Biochemist: The target is a tail assembly chaperone from Rerduovirus: MSNTYSLDQLRADLDKEFAPVVIRVDGEDLVLRNVLRCGETERNAVLDLLAEFESDEDSAEDAEAVKRSLEVIREVLTVIVKDGKGKKLVDALDGDAALTMSVFSKWQAEAQVGEA

The starting minibinder is: PSPGEREEHRQFLLDIRAIIMMTAKLLIKLLSANYNMSKKAIEEDPELGEEEREGLRENMAFIARIIALMTAKYNKHARRDARLRQ

Predicted complex (target, then binder):
Amino acid sequence: MSNTYSLDQLRADLDKEFAPVVIRVDGEDLVLRNVLRCGETERNAVLDLLAEFESDEDSAEDAEAVKRSLEVIREVLTVIVKDGKGKKLVDALDGDAALTMSVFSKWQAEAQVGEA
Amino acid sequence: PSPGEREEHRQFLLDIRAIIMMTAKLLIKLLSANYNMSKKAIEEDPELGEEEREGLRENMAFIARIIALMTAKYNKHARRDARLRQ
């Protein structure tokens, strides 16, 4: 029919297909960008963090594995939150492992949905 | 598209896939550790009541289902990643 598109319409379509995760902290919406909406700098930072973790897999204790995994998750969250607000999110999680896992899981699941 | 543009697009897709696969592996490791800690608590903590034990068992069953789903998606991504390297 028509090939004319508004930029706002296309942006809304992308946000539906590659949805961010939004976490409200102290009345402020902190936006975790979908991996497909991150820039090259952010993607490279995330890849570097994950590669460092994989190369350090020799420490296989269950409690230590949890500690290292949570550290990597906090660093990734710091990178992906829009507008440099990652520290605010990580501070609000306050070392709560279950909450940190929940937020990261939601973000990871949205990245996989974009794959379909 | 030029040869340089095709290679950049391929690398972008590989980078996205790598992030998805590596974060899935990280979550699977963390969920497995959580599952094992819950199992250990049920087996070793005599002060847990039956209601608390039932809650832990339900959480373990939930984690196991999540791990199974994530593992299946990880295998699908790994197959697709291999095709992109072609």

Where does it sit?

Structural biologist: Its first helix lies across a largely hydrophobic, helical site that includes target L36, L47, L50 and F104, and its second reaches the loop around target E115. All structures and binding outcomes here come from computation, not measurement.

Biochemist: What is the expected effect of the binder replacements F to D at position 12 and I to W at position 19?

Structural biologist: Much weaker predicted binding. Binder F12 ordinarily rests on target L36 and R43, and I19 on target V35, R43, V46 and L47. The mutant cannot be placed reliably, but charge and extra bulk plausibly suit this patch poorly.

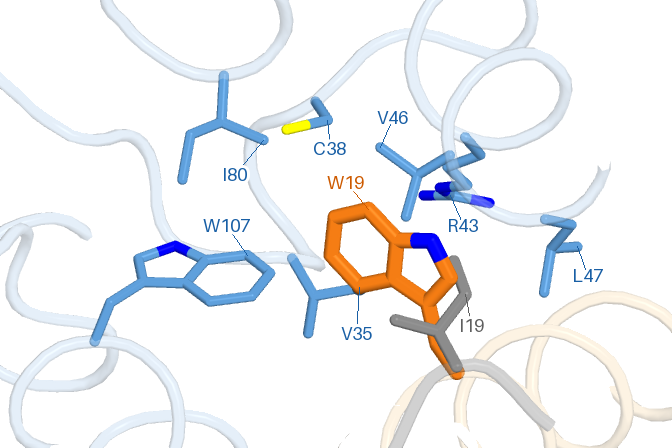
I to W at position 19 near target V35, V46 and L47, with the old side chain gray, the new orange and target residues blue. These views use one predicted model apiece and draw its polar contacts as dashes; the discussion ignores those that don't recur across predictions.

Biochemist: Do F to N at position 12 and L to Y at position 26 help, or are they a liability?

Structural biologist: A severe predicted liability, with no dependable pose. Position 12 again loses its ring, and tyrosine may crowd the space binder L26 fills among target F53, S69, I73 and F104.

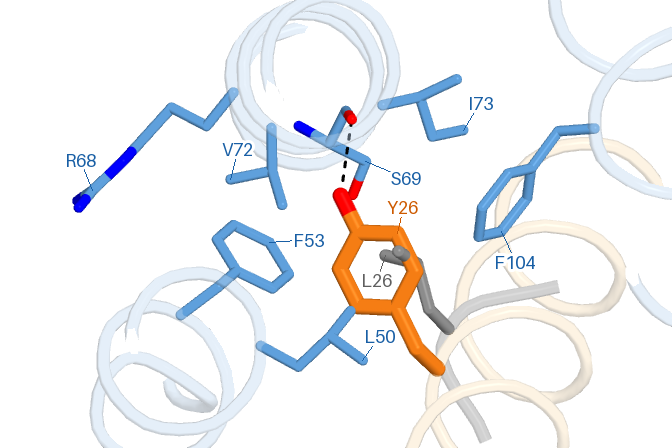
L to Y at position 26, with target F53, S69, I73 and F104.

Biochemist: What follows from D to N at position 15 and M to R at position 37?

Structural biologist: Modelled binding becomes far weaker. Binder D15 lies against target L47, while M37 has no stable partner. The mutant's placement is uncertain, and these contacts don't explain the drop.

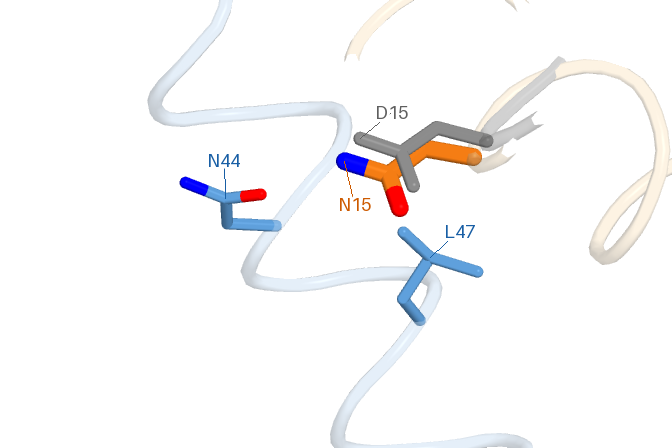
D to N at position 15, overlaid on the earlier pose beside target N44 and L47.

Biochemist: What should I expect from K to Q at position 73 and R to V at position 80?

Structural biologist: Enhanced predicted binding, making this the working design. Binder K73 only grazes target Q112, whereas Q73 hydrogen-bonds to it, and binder L30, A33 and N36 gain contacts. That may outweigh losing the salt bridge from R80 to target E115.

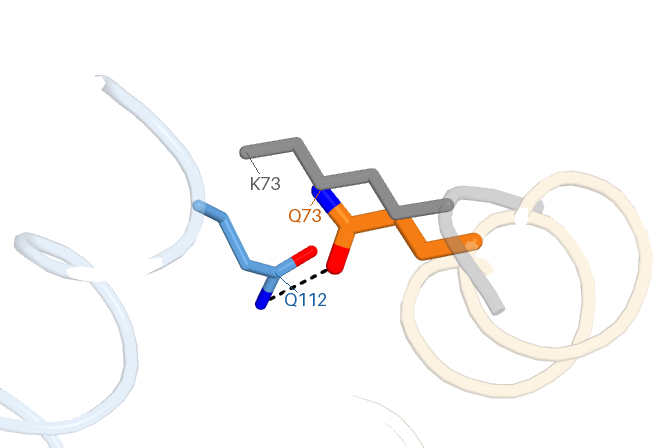
K to Q at position 73, with target Q112.

Biochemist: Do T to Y at position 23 and K to N at position 25 improve on that?

Structural biologist: They are predicted to hurt badly, leaving no trustworthy pose. Binder T23 fits against target L50 and F104 and hydrogen-bonds to Q108, where tyrosine is probably too large. Binder K25 only brushes target E54.

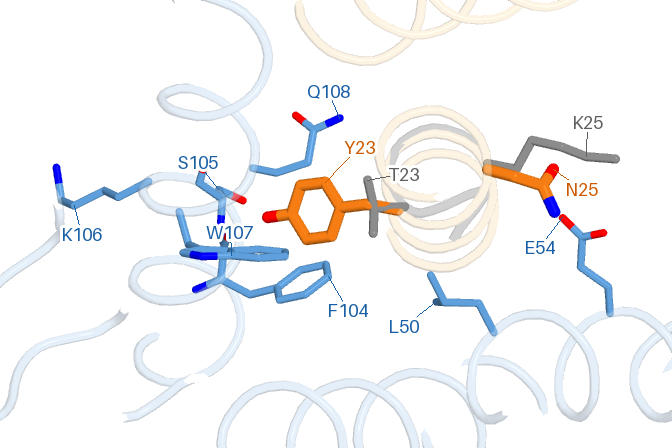
T to Y at position 23 and K to N at position 25, overlaid on the earlier pose near target E54, F104 and Q108.

Biochemist: What consequence do A to P at position 24 and N to D at position 34 have?

Structural biologist: Computed binding becomes far weaker. Both positions stay marginal to the interface, yet binder I20 and T23 lose their hydrogen bonds to target Q108. Proline may distort the first helix.

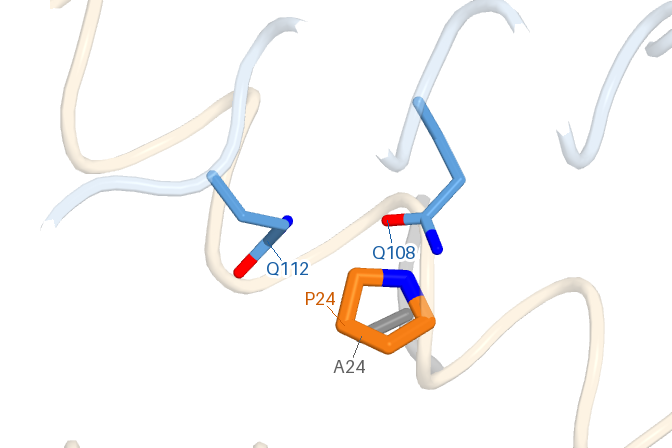
A to P at position 24, with target Q108 and Q112.

Biochemist: What is expected of L to F at position 27 and M to N at position 70?

Structural biologist: Greatly diminished predicted binding. Binder L27 nestles against target F104 and Q108, but F27 meets S105 instead. Binder N70 gains a hydrogen bond to target Q108 while I20 and T23 lose theirs, apparently a poor trade.

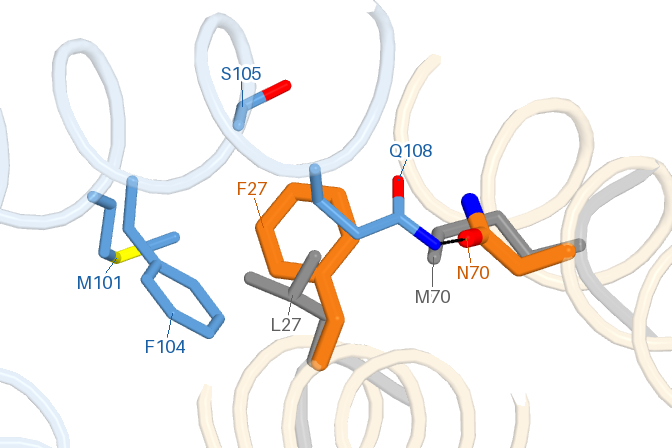
L to F at position 27 and M to N at position 70, with target F104, S105 and Q108.

Biochemist: Do M to R at position 22 and A to Y at position 33 help or hurt?

Structural biologist: Neither; predicted binding is similar, so the working design stays. Binder R22 keeps target L50, loses A51 and adds a salt bridge to E54. Binder Y33 trades target D62 for neighbors including V66.

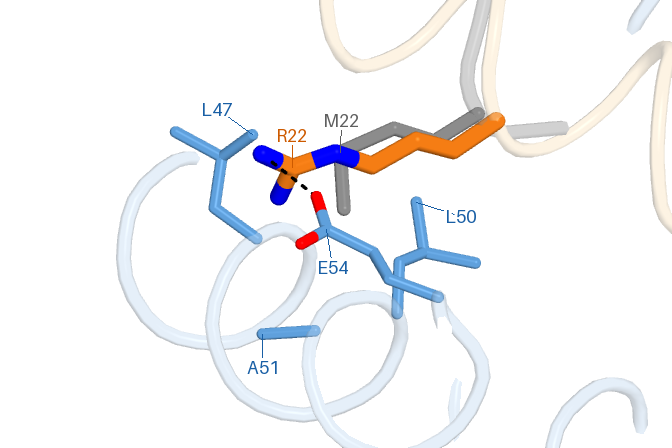
M to R at position 22, with target L50, A51 and E54.

Biochemist: What happens with L to T at position 27 and L to F at position 31?

Structural biologist: Modelled binding becomes weaker. Binder T27 gives up target F104 and hydrogen-bonds to Q108, whose original bonds to binder I20 and T23 disappear. Position 31 touches target M101 either way, so I suspect position 27.

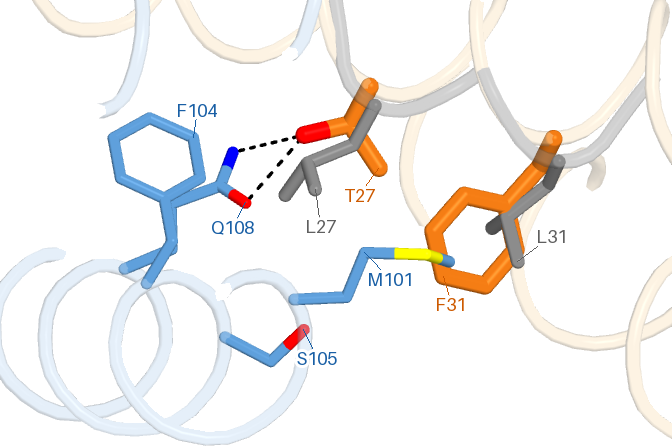
L to T at position 27 and L to F at position 31, with target M101, F104 and Q108.

Biochemist: What is the expected effect of I to V at position 16 and M to L at position 22?

Structural biologist: Binding is expected to improve, and both enter the working design. Binder V16 exchanges target V35 for V113, while L22 retains target L50 and E54. Binder R17 also gains target V113 and G114, so closer engagement of that loop may contribute.

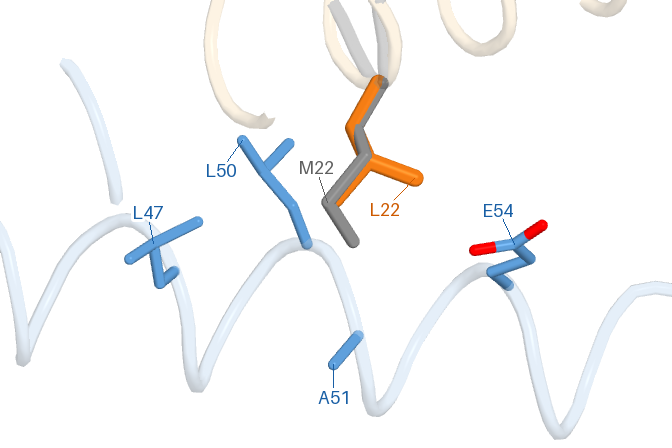
M to L at position 22, with target L50, A51 and E54.

Biochemist: Are R to V at position 17 and N to F at position 59 an asset or a liability?

Structural biologist: A predicted asset, and both carry forward. Binder V17 keeps target V113 but loses the bond to G114's backbone; position 59 has no steady partner before or after. The benefit may be indirect, as binder M70 and Q73 gain target Q108, and L27 gains target S105.

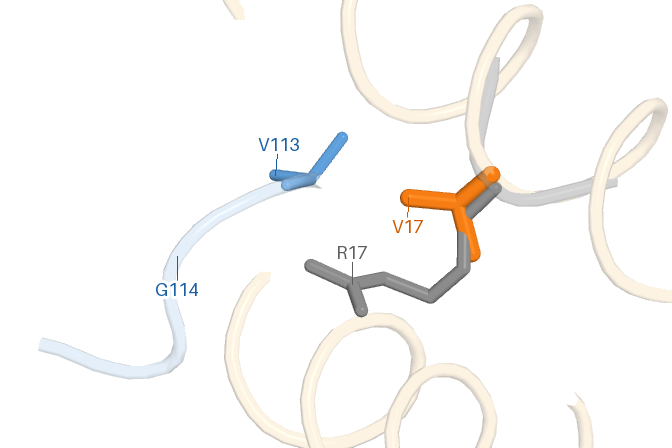
R to V at position 17, with target V113 and G114.

Biochemist: What follows from I to M at position 20 and A to G at position 33?

Structural biologist: Computed binding becomes much weaker. Binder M20 keeps its backbone bond to target Q108, but binder positions 20, 73 and 77 all lose contacts with target Q112. Glycine may also destabilize the helix.

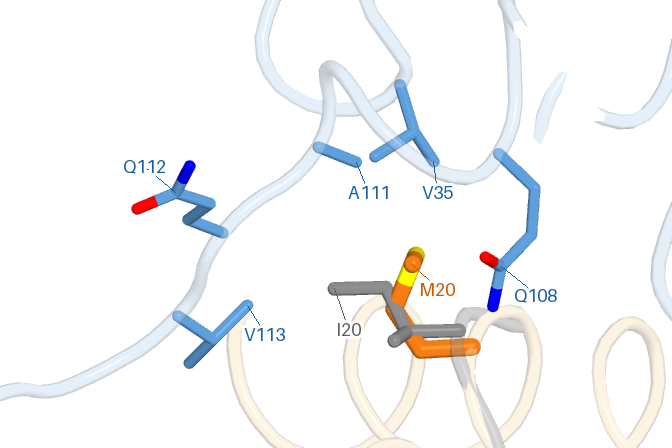
I to M at position 20, with target Q108, A111 and Q112.

Biochemist: What should I expect from V to I at position 16 and T to S at position 23?

Structural biologist: Essentially no predicted effect, and neither is kept. Binder I16 reaches beyond target L36 to V35, R43 and V113. Binder S23 preserves threonine's packing and its bond to target Q108, suggesting a small hydroxyl side chain suffices.

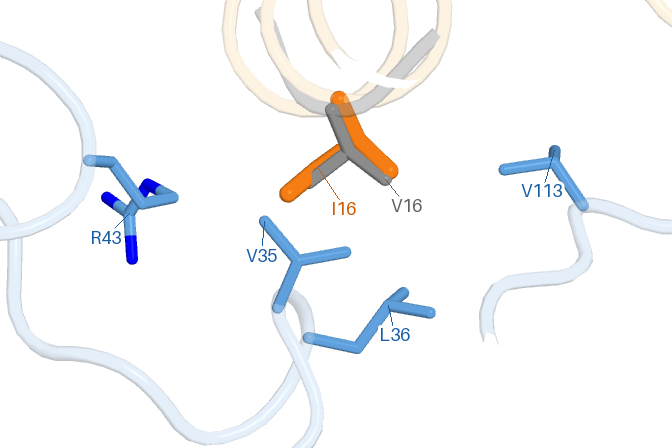
V to I at position 16, with target V35, L36, R43 and V113.

Biochemist: Do L to Y at position 13 and R to E at position 83 help or hurt?

Structural biologist: They are roughly neutral in the predictions and aren't retained. Position 13 remains peripheral. Binder E83 drops arginine's contacts with target E115 and A116, and binder K76, R79 and V80 also release E115, so those contacts seem dispensable.

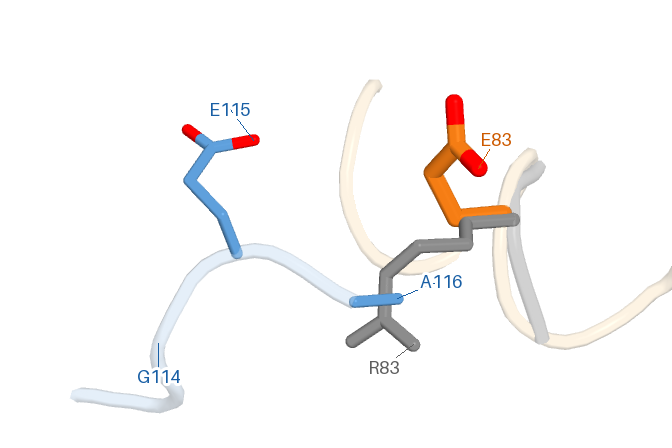
R to E at position 83, with target E115 and A116.

Biochemist: What consequence do L to K at position 22 and N to Y at position 34 have?

Structural biologist: Modelled binding is about unchanged, so the working design stands. Binder K22 gains a salt bridge to target E54 as binder K25 loses one, perhaps cancelling out. Binder Y34 settles on target V66, A97 and M101 without evident benefit.

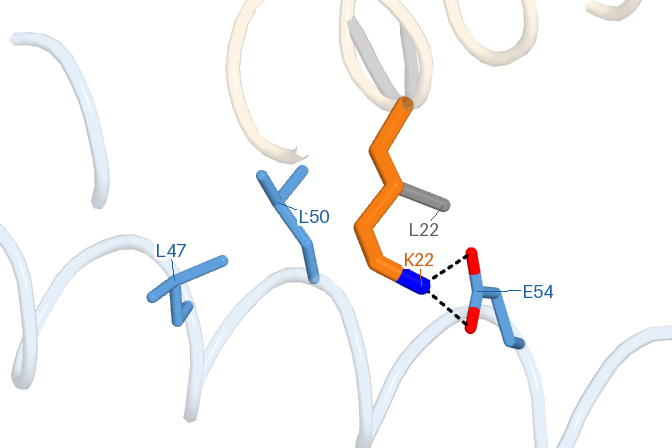
L to K at position 22, with target L47, L50 and E54.

Biochemist: What is expected of L to M at position 22 and L to A at position 31?

Structural biologist: Enhanced predicted binding, and both are kept. Binder M22 regains target A51. Position 31 still only skims target M101, but binder L27 and N34 now lean on it, and F59 reaches target A98. Alanine may allow a closer fit, though neither replacement is tested alone.

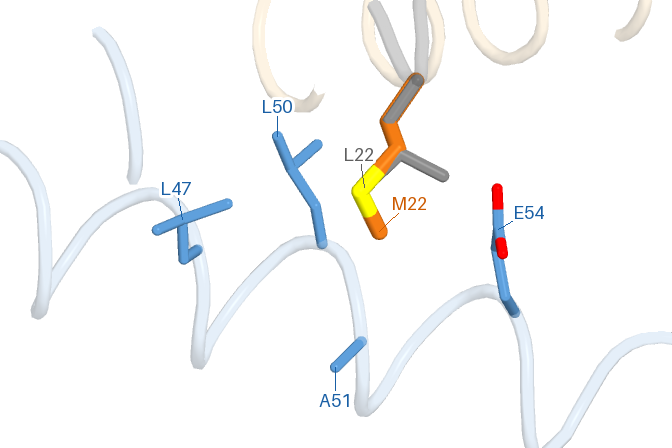
L to M at position 22, with target L50, A51 and E54.

Biochemist: Which design comes out best overall?

Structural biologist: That mutant, predicted to bind far better than the start: PSPGEREEHRQFLLDVVAIIMMTAKLLIKLASANYNMSKKAIEEDPELGEEEREGLREFMAFIARIIALMTAQYNKHARVDARLRQ

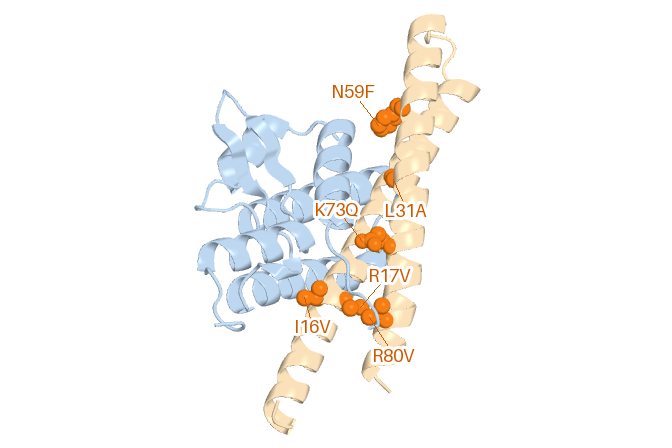
The final complex, with the target pale blue, the binder pale orange and side chains that differ from the start as orange spheres.

Biochemist: So what does this target want from a binder?

Structural biologist: The predictions favor a hydrophobic face on the binder's first helix: aromatic F12 and aliphatic I19, I20, L26, L27 and L30, with threonine or serine at position 23 bonding to target Q108. On the second helix, they favor the Q73 amide beside target Q108 and Q112, with nonpolar F59, I66 and M70 along target A98 to Q108. The best design also carries small V16, V17, A31 and V80, and position 22 tolerates several longer side chains.

Paired replacements blur individual blame, but the predictions argue against polar residues at binder position 12, large aromatics at 19, 23 and 26, replacing I20 or L27, and proline or glycine within the first helix. Extra salt bridges to target E54 bring no evident gain.